The target is a type II toxin-antitoxin system VapC family toxin from an Acidimicrobiaceae bacterium.

Target sequence: MKFVDTSWWVAWALPDDARHNDALAMSARLGDGERLLTTSLVVGETWTFLRYRDGHRTAVGFLDEVEDFGSVGKLTVHAVTTEEQPRVWRWLRRHNERPYSSVDATSFEVMRARRLREALTFVLRV

Starting nanobody, numbered sequentially along the chain: QVQLVETGGGLVQPGGSLRLSCTASGFNFRSLNRTWYRQAPGKQRELVAVIYSKGGKTNYTDSVRGRFTISRDNTKNMVYLQMNSLKPEDTAVYYCNVGIVTSWGQGTQVTVSS

Here is the predicted structure of the unmutated complex.
């Protein structure tokens, strides 16, 4: 199982993204039966980026992908819980080595709780 | 259960042509990239071609640009790869995929040999 962050989703969804071919290559290396995990915050952040960077059609196409892969059990969208939020905020208060987003910190907490060390990403150090 | 079935492979001489077909079944995929990949013996699986839903845009790996054409029929949930001017270096198992689906079919063998 691999985590998927906003940077990978955006590269995948935008043919003109400089990293688009790299995102396709990462997909080509996925094993049979590989499952993907993302978060509700990553989905929201990706929607917002695509909606403002490209347009409504692309952003809807992204949601369609998320729903289709969810329906066949290939993608899990983790809904961030009220129990997780205090741990995420504590992590953000303690870490100043980079300008981490709340989405990044939530992704790290979810990966930690699920013992995930691999991600489809261009920005997360895992 | 998502199922990917690739067909149309075979043995062909250099300069020949083949048309690959891909069916995806198990659910109605609205998303949106259709992709062909290939894996030569001892190599990693590599991208060959992609067709996007937006504007019918296509992209190809450099080694096949101008020789291969990806196309799709959304009403039948089909994707095709027309391969012309085939070379021995095109010998591989060819796989299709739909969006970010991590399931793989058995693929279809293409062998280009004298």
């Amino acid at each position: 199982m691999k985590f998927v962050d906003t940077s990978w989703w955006v590269a995948w969804a935008l043919p003109d993204d400089a990293r688009h071919n790299d995102a396709l290559a990462m997909s080509a290396r996925l094993g049979d039966g590989e499952r993907l995990l993302t978060t509700s915050l990553v989905v929201g952040e990706t929607w917002t980026f695509l909606r403002y960077r490209d347009g409504h059609r692309t952003a809807v196409g992204f949601l369609d992908e998320v729903e289709d892969f969810g329906s066949v059990g290939k993608l899990t969208v983790h809904a961030v819980t009220t129990e997780e939020q205090p741990r995420v905020w504590r992590w953000l208060r303690r870490h100043n080595e980079r300008p981490y987003s709340s989405v990044d910190a939530t992704s790290f907490e979810v990966m930690r709780a699920r013992r995930l060390r691999e991600a489809l990403t261009f920005v997360l150090r895992v | 259960q998502v199922q990917l079935v690739e067909t149309g492979g075979g043995l062909v001489q250099p300069g020949g042509s083949l048309r690959l077909s891909c069916t995806a079944s198990g659910f109605n995929f609205r998303s949106l990239n259709r992709t062909w990949y290939r894996q030569a013996p001892g190599k990693q699986r590599e991208l060959v071609a992609v067709i996007y839903s937006k504007g019918g845009k296509t992209n190809y790996t450099d080694s096949v640009r101008g020789r291969f054409t990806i196309s799709r029929d959304n009403t039948k949930n089909m994707v095709y790869l027309q391969m012309n001017s085939l070379k021995p270096e095109d010998t591989a198992v060819y796989y299709c995929n739909v969006g970010i689906v991590t399931s793989w079919g058995q693929g279809t063998q293409v062998t280009v040999s004298s």

All structures and binding outcomes here are computed predictions, not measurements.

## Candidate 1

What happens if the binder's CDR2 takes Y to F at position 52?

Prediction: Computed binding is about level, and the starting design remains the running best. Y52 rests against target P15 and H20 and hydrogen-bonds to H20. Phenylalanine gives up that bond but keeps the packing and also reaches target A13, suggesting that the ring matters more than its hydroxyl.

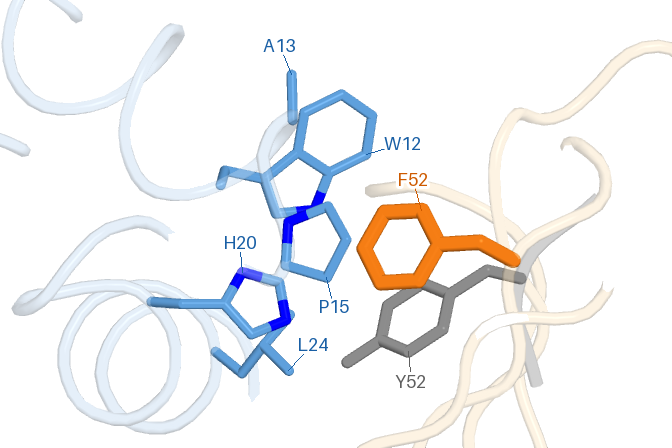
Y to F at position 52 near target A13, P15 and H20, with the old side chain gray, the new one orange and target residues blue. Dashes in these pictures mark polar contacts in a single prediction; the text counts only contacts that most of the models share.

## Candidate 2

What if Y to F at position 52 comes with R to H at position 30, in CDR1?

Prediction: The pair scores below the running best. Binder R30 forms salt bridges with target D64, E67 and D68, whereas the shorter, mostly uncharged histidine only leans on D64. Since F52 alone makes little difference, the lost charge pairing is the likely cause.

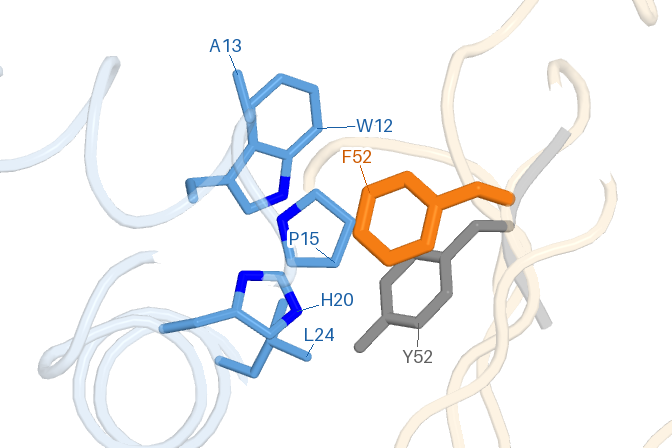
Y to F at position 52 near target P15 and H20.

## Candidate 3

How does the binder fare with R to K at position 30, Y to G at position 52 and S to R at position 53?

Prediction: Computed binding goes down sharply. The model cannot place this binder reliably, so there are no new contacts to interpret. Glycine removes the ring that lies against target P15 and H20, a plausible cost, but the three effects cannot be separated.

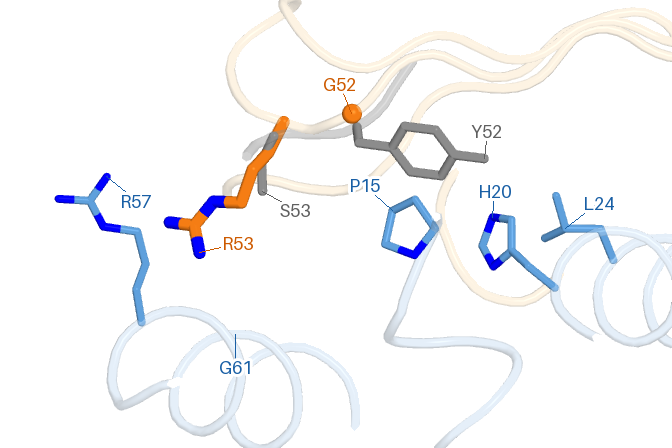
S to R at position 53 and Y to G at position 52, with target P15, H20 and R57.

## Candidate 4

What does V to N at position 101, in CDR3, do?

Prediction: It is strongly favored by the calculation and becomes the running best. Both side chains touch target F69, so that contact does not explain the gain. Elsewhere, binder T102 gains a backbone-to-backbone hydrogen bond with target G33, binder R45 bonds to the backbone of target A28, and binder L32 reaches F69. Asparagine may let the loop settle into a better fit.

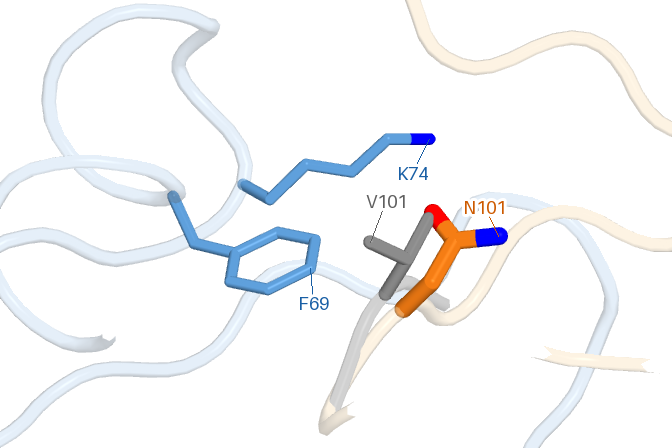
V to N at position 101 near target F69 and K74.

## Candidate 5

With N101 in place, what follows from V to I at position 50 and G to S at position 99?

Prediction: This candidate is less likely to bind, by the model. Binder I50 sits more firmly on target L24, and binder S99 touches target F69 and hydrogen-bonds to E65. However, the binder loses hydrogen bonds from the I100 backbone to E65 and from N59 to target N21. The new contacts may displace more useful ones.

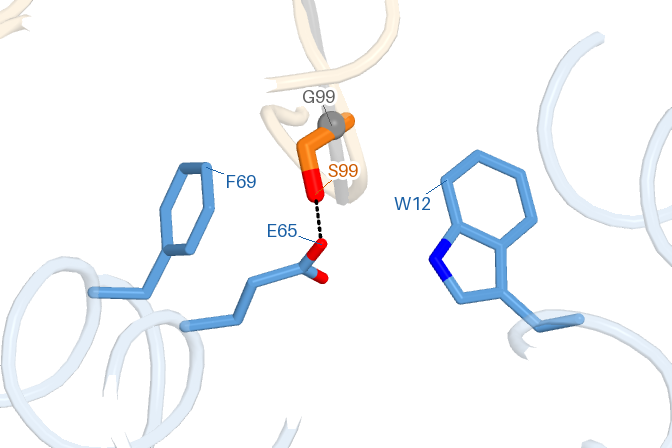
G to S at position 99 near target W12, E65 and F69.

## Candidate 6

What comes of Y to L at position 52, K to Q at position 57 and N to K at position 101?

Prediction: The combination scores far below the running best. Binder L52 keeps target P15 but loses H20, and binder Q57 trades a salt bridge with target D16 for contact with P15. Binder K101 leaves target F69 for S27, L30 and a salt bridge with D32. The whole binder shifts, and the new charge pair apparently cannot make up for the disruption.

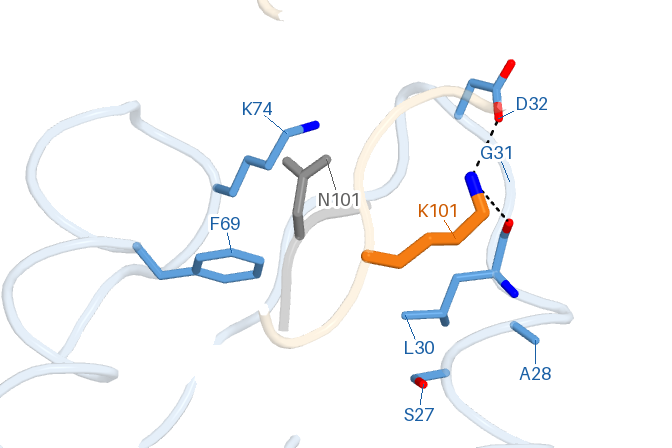
N to K at position 101 near target S27, L30, D32 and F69.

## Candidate 7

How does the model respond to I to L at position 100, in CDR3?

Prediction: Computed binding goes down. Binder I100 fills a largely hydrophobic pocket lined by target W8, W9, W12, F69 and L75, with its backbone bonded to target E65. Leucine keeps the aromatic contacts and reaches target L36, but loses L75, and its backbone bonds to target S27 instead. The pocket seems sensitive to where the side chain branches.

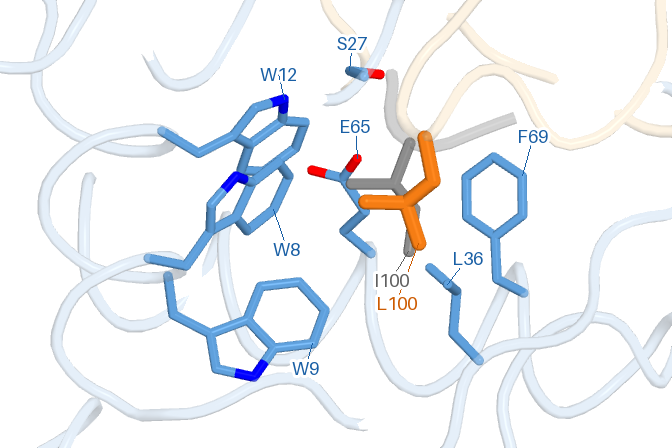
I to L at position 100 among target W8, W9, W12 and F69.

## Candidate 8

Two residues along, what is the effect of T to I at position 102?

Prediction: The replacement is disfavored by the calculation. Binder T102 hydrogen-bonds to the backbone of target G33 and E34 and lies against E34 and L36. Isoleucine, which has no hydroxyl, gives these up for target V72, and binder I100 loses its bond to target E65. Threonine probably helps fasten CDR3 to this target loop.

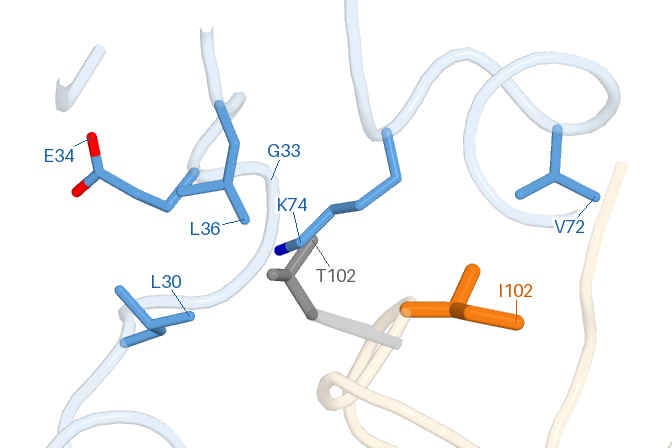
T to I at position 102 near target G33, E34, L36 and V72.

## Candidate 9

What about N to T at position 28 together with K to N at position 57?

Prediction: The pair scores above the running best and takes its place. Binder T28 only grazes target D68, and N57 gives up lysine's salt bridge with target D16, so direct contacts offer little explanation. Binder R30 does regain salt bridges with target D64 and E67, which may outweigh the loosened packing of binder F27 and L32.

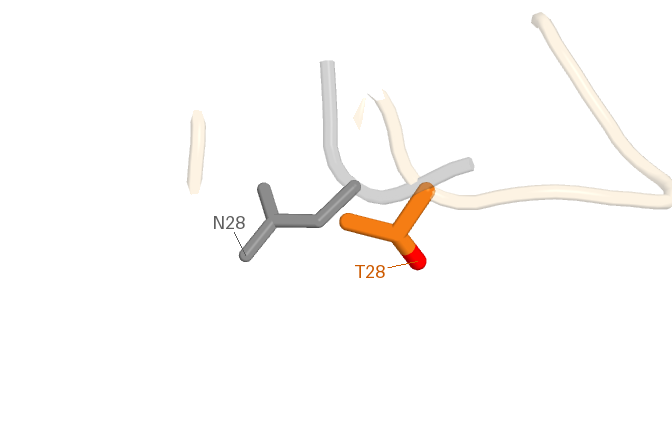
N to T at position 28, with no target residue close enough to be drawn.

## Candidate 10

Carrying those forward, what happens with R to Y at position 30, N to Y at position 59 and S to E at position 103?

Prediction: The model makes this candidate much less likely to bind. Binder E103 turns a hydrogen bond with target K74 into a salt bridge, and position 59 still only brushes target N21. Binder Y30 loses all of arginine's hold on target D64, E67 and D68. That is the likeliest cost, though it is not isolated here.

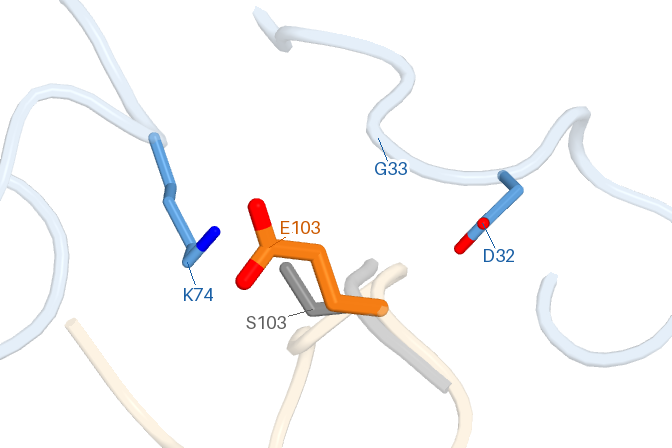
S to E at position 103 near target D32, G33 and K74.

## Candidate 11

How do Y to T at position 52 and I to Y at position 100 fare together?

Prediction: Computed binding falls steeply. Binder T52 loses target H20 and scarcely reaches P15. Binder Y100 stays in the aromatic pocket but loses target L75 and the backbone bond to E65, while binder L32 comes away from target W12 and A13. Too little bulk at 52, too much at 100, or both could be responsible.

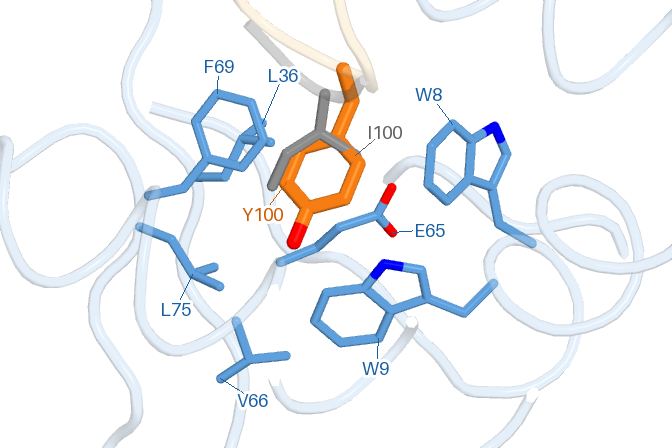
I to Y at position 100 among target W8, W9, E65 and F69.

## Candidate 12

What results from F to I at position 29, N to F at position 33 and G to T at position 55?

Prediction: The calculation favors the trio, which becomes the running best. Binder I29 lets go of target D68 and F69, and position 55 has no lasting contact before or after. Binder F33 packs against target W12 and L24, which asparagine hardly reached. Covering that hydrophobic surface plausibly helps, although F33 is not tested alone.

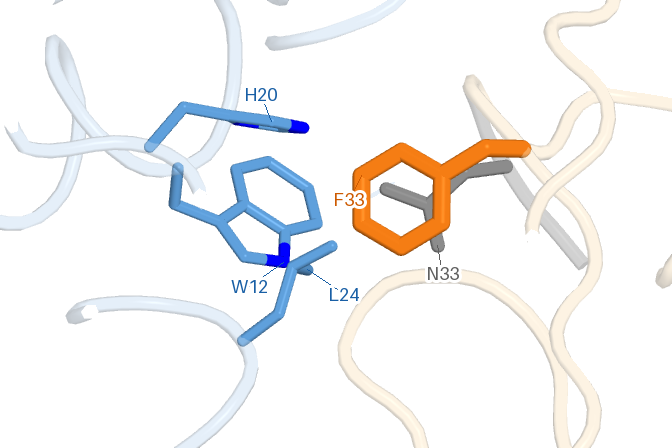
N to F at position 33 near target W12, H20 and L24.

## Candidate 13

On that design, what do F to Y at position 27 and G to S at position 99 do?

Prediction: They score below the running best. Binder Y27 keeps target V72 but swaps D68 for F69. Binder S99 touches target W12 and hydrogen-bonds to E65, while the I100 backbone loses its own bond to E65. The same exchange occurs in candidate 5, hinting that serine competes with its neighbor.

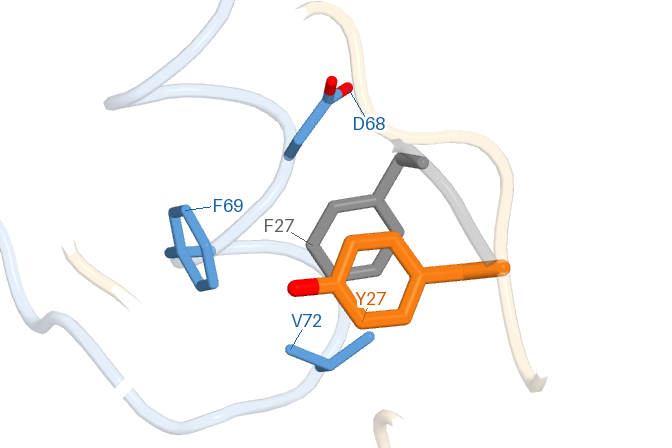
F to Y at position 27 near target D68, F69 and V72, with the old binder laid onto the new pose.

## Candidate 14

What if the binder takes K to T at position 54, I to R at position 100 and N to F at position 101?

Prediction: This set is heavily disfavored by the calculation. Binder T54 loses lysine's salt bridge with target D54. Binder R100 leaves the pocket for target D68, F69 and V72, and F101 moves in against W8 and W12. Binder T102 loses its bond to target G33. A charge probably suits the hydrophobic pocket poorly, forcing CDR3 to rearrange.

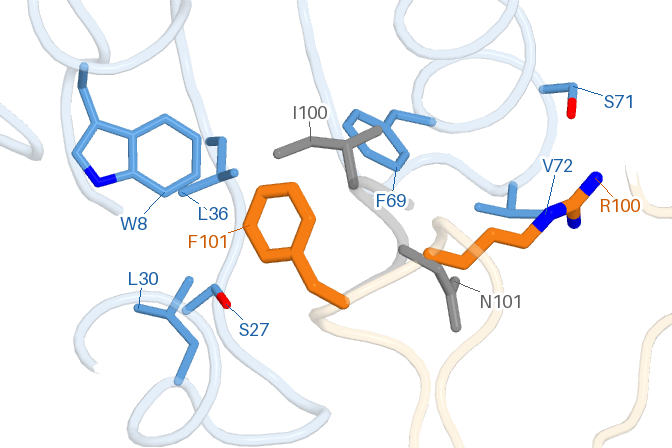
I to R at position 100 and N to F at position 101 near target W8, F69 and V72, with the old binder laid onto the new pose.

## Candidate 15

How does F to L at position 33 work alongside I to L at position 100?

Prediction: By the model, binding is less likely. Binder L33 still touches target W12 and L24. Binder L100 loses target L36 but this time keeps the backbone bond to E65. The contacts explain little, but leucine at 100 is already disfavored alone, so position 33 need not be responsible.

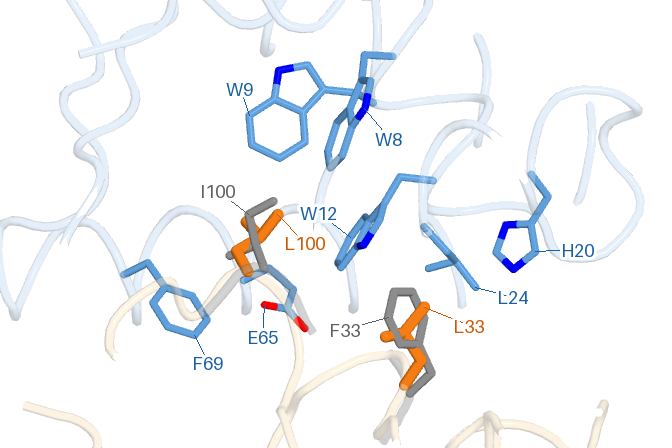
I to L at position 100 and F to L at position 33 near target W8, W12, L24 and F69.

## Candidate 16

Where does T to D at position 102 lead?

Prediction: Computed binding goes down by a wide margin. Binder D102 gains a salt bridge with target K74 and still bonds to the E34 backbone, but loses G33 and L36. Binder R45 also releases target A28. With isoleucine disfavored too, this site seems to need threonine's compact, uncharged mix of hydroxyl and methyl.

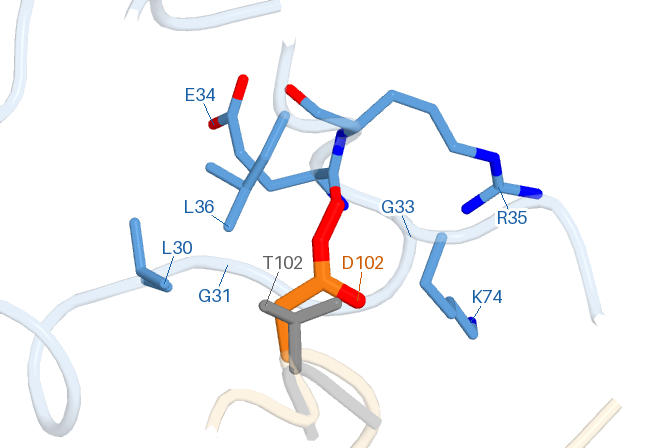
T to D at position 102 near target G33, E34, L36 and K74.

## Candidate 17

What is the outcome of Y to A at position 52?

Prediction: It scores well below the running best. Alanine reaches neither target P15 nor H20, and nearby binder K54 loses its salt bridge with target D54. Because phenylalanine is tolerated here, the missing ring is the likely cause.

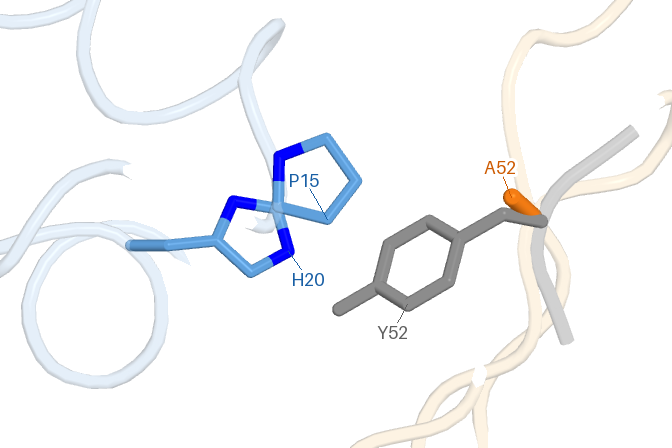
Y to A at position 52 near target P15 and H20.

## Candidate 18

What happens with L to K at position 32, in CDR1?

Prediction: The binder is far less likely to bind, by the model. Its L32 nestles against target W12, A13 and G61, with a backbone bond to E65. Lysine loses all this and merely skims E65. Despite the acidic residues nearby, this spot appears to need a hydrophobic side chain.

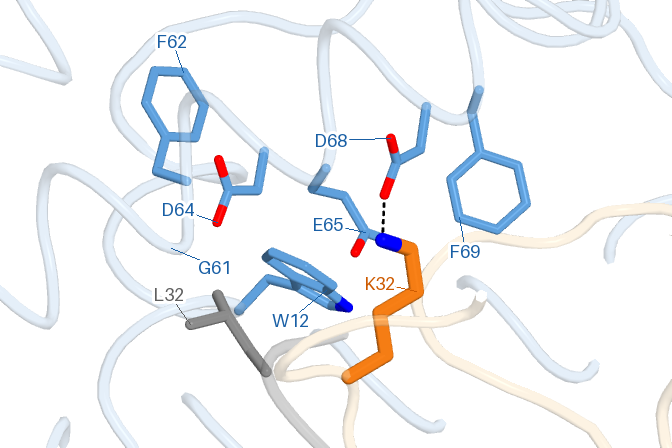
L to K at position 32 near target W12, G61 and E65.

## What the predictions favor

The overall best is candidate 12, which carries T28, I29, F33, T55, N57 and N101. Its computed binding is far above that of the starting design, and its interface is modelled with confidence.

Its sequence: QVQLVETGGGLVQPGGSLRLSCTASGFTIRSLFRTWYRQAPGKQRELVAVIYSKTGNTNYTDSVRGRFTISRDNTKNMVYLQMNSLKPEDTAVYYCNVGINTSWGQGTQVTVSS

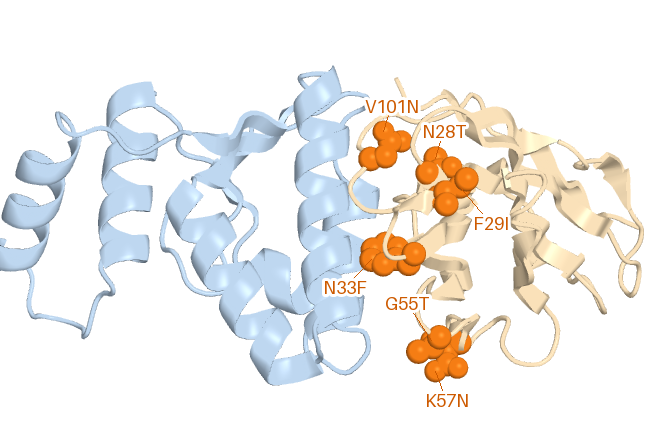
The whole final complex, with the target pale blue, the binder pale orange and side chains that differ from the start as orange spheres.

The predictions favor a hydrophobic core around target W12. Binder I100 fills the pocket formed by target W8, W9, W12 and F69, with binder L32 alongside, and both bond through their backbones to target E65. Binder F33 covers target W12 and L24, though its individual contribution is uncertain.

Around that core, the model prefers an aromatic ring at binder position 52 against target P15 and H20, and arginine at 30 facing target D64, E67 and D68. In CDR3 it prefers asparagine over valine at 101, threonine at 102 against the target's G33 and E34 loop, and probably glycine at 99.

The calculations argue against a charge at binder position 32 or 102, a small side chain at 52, and even a conservative change at 100. A new salt bridge is no guarantee of better computed binding: the candidates that add one to target D32 or K74 also give up established contacts, and all score far lower.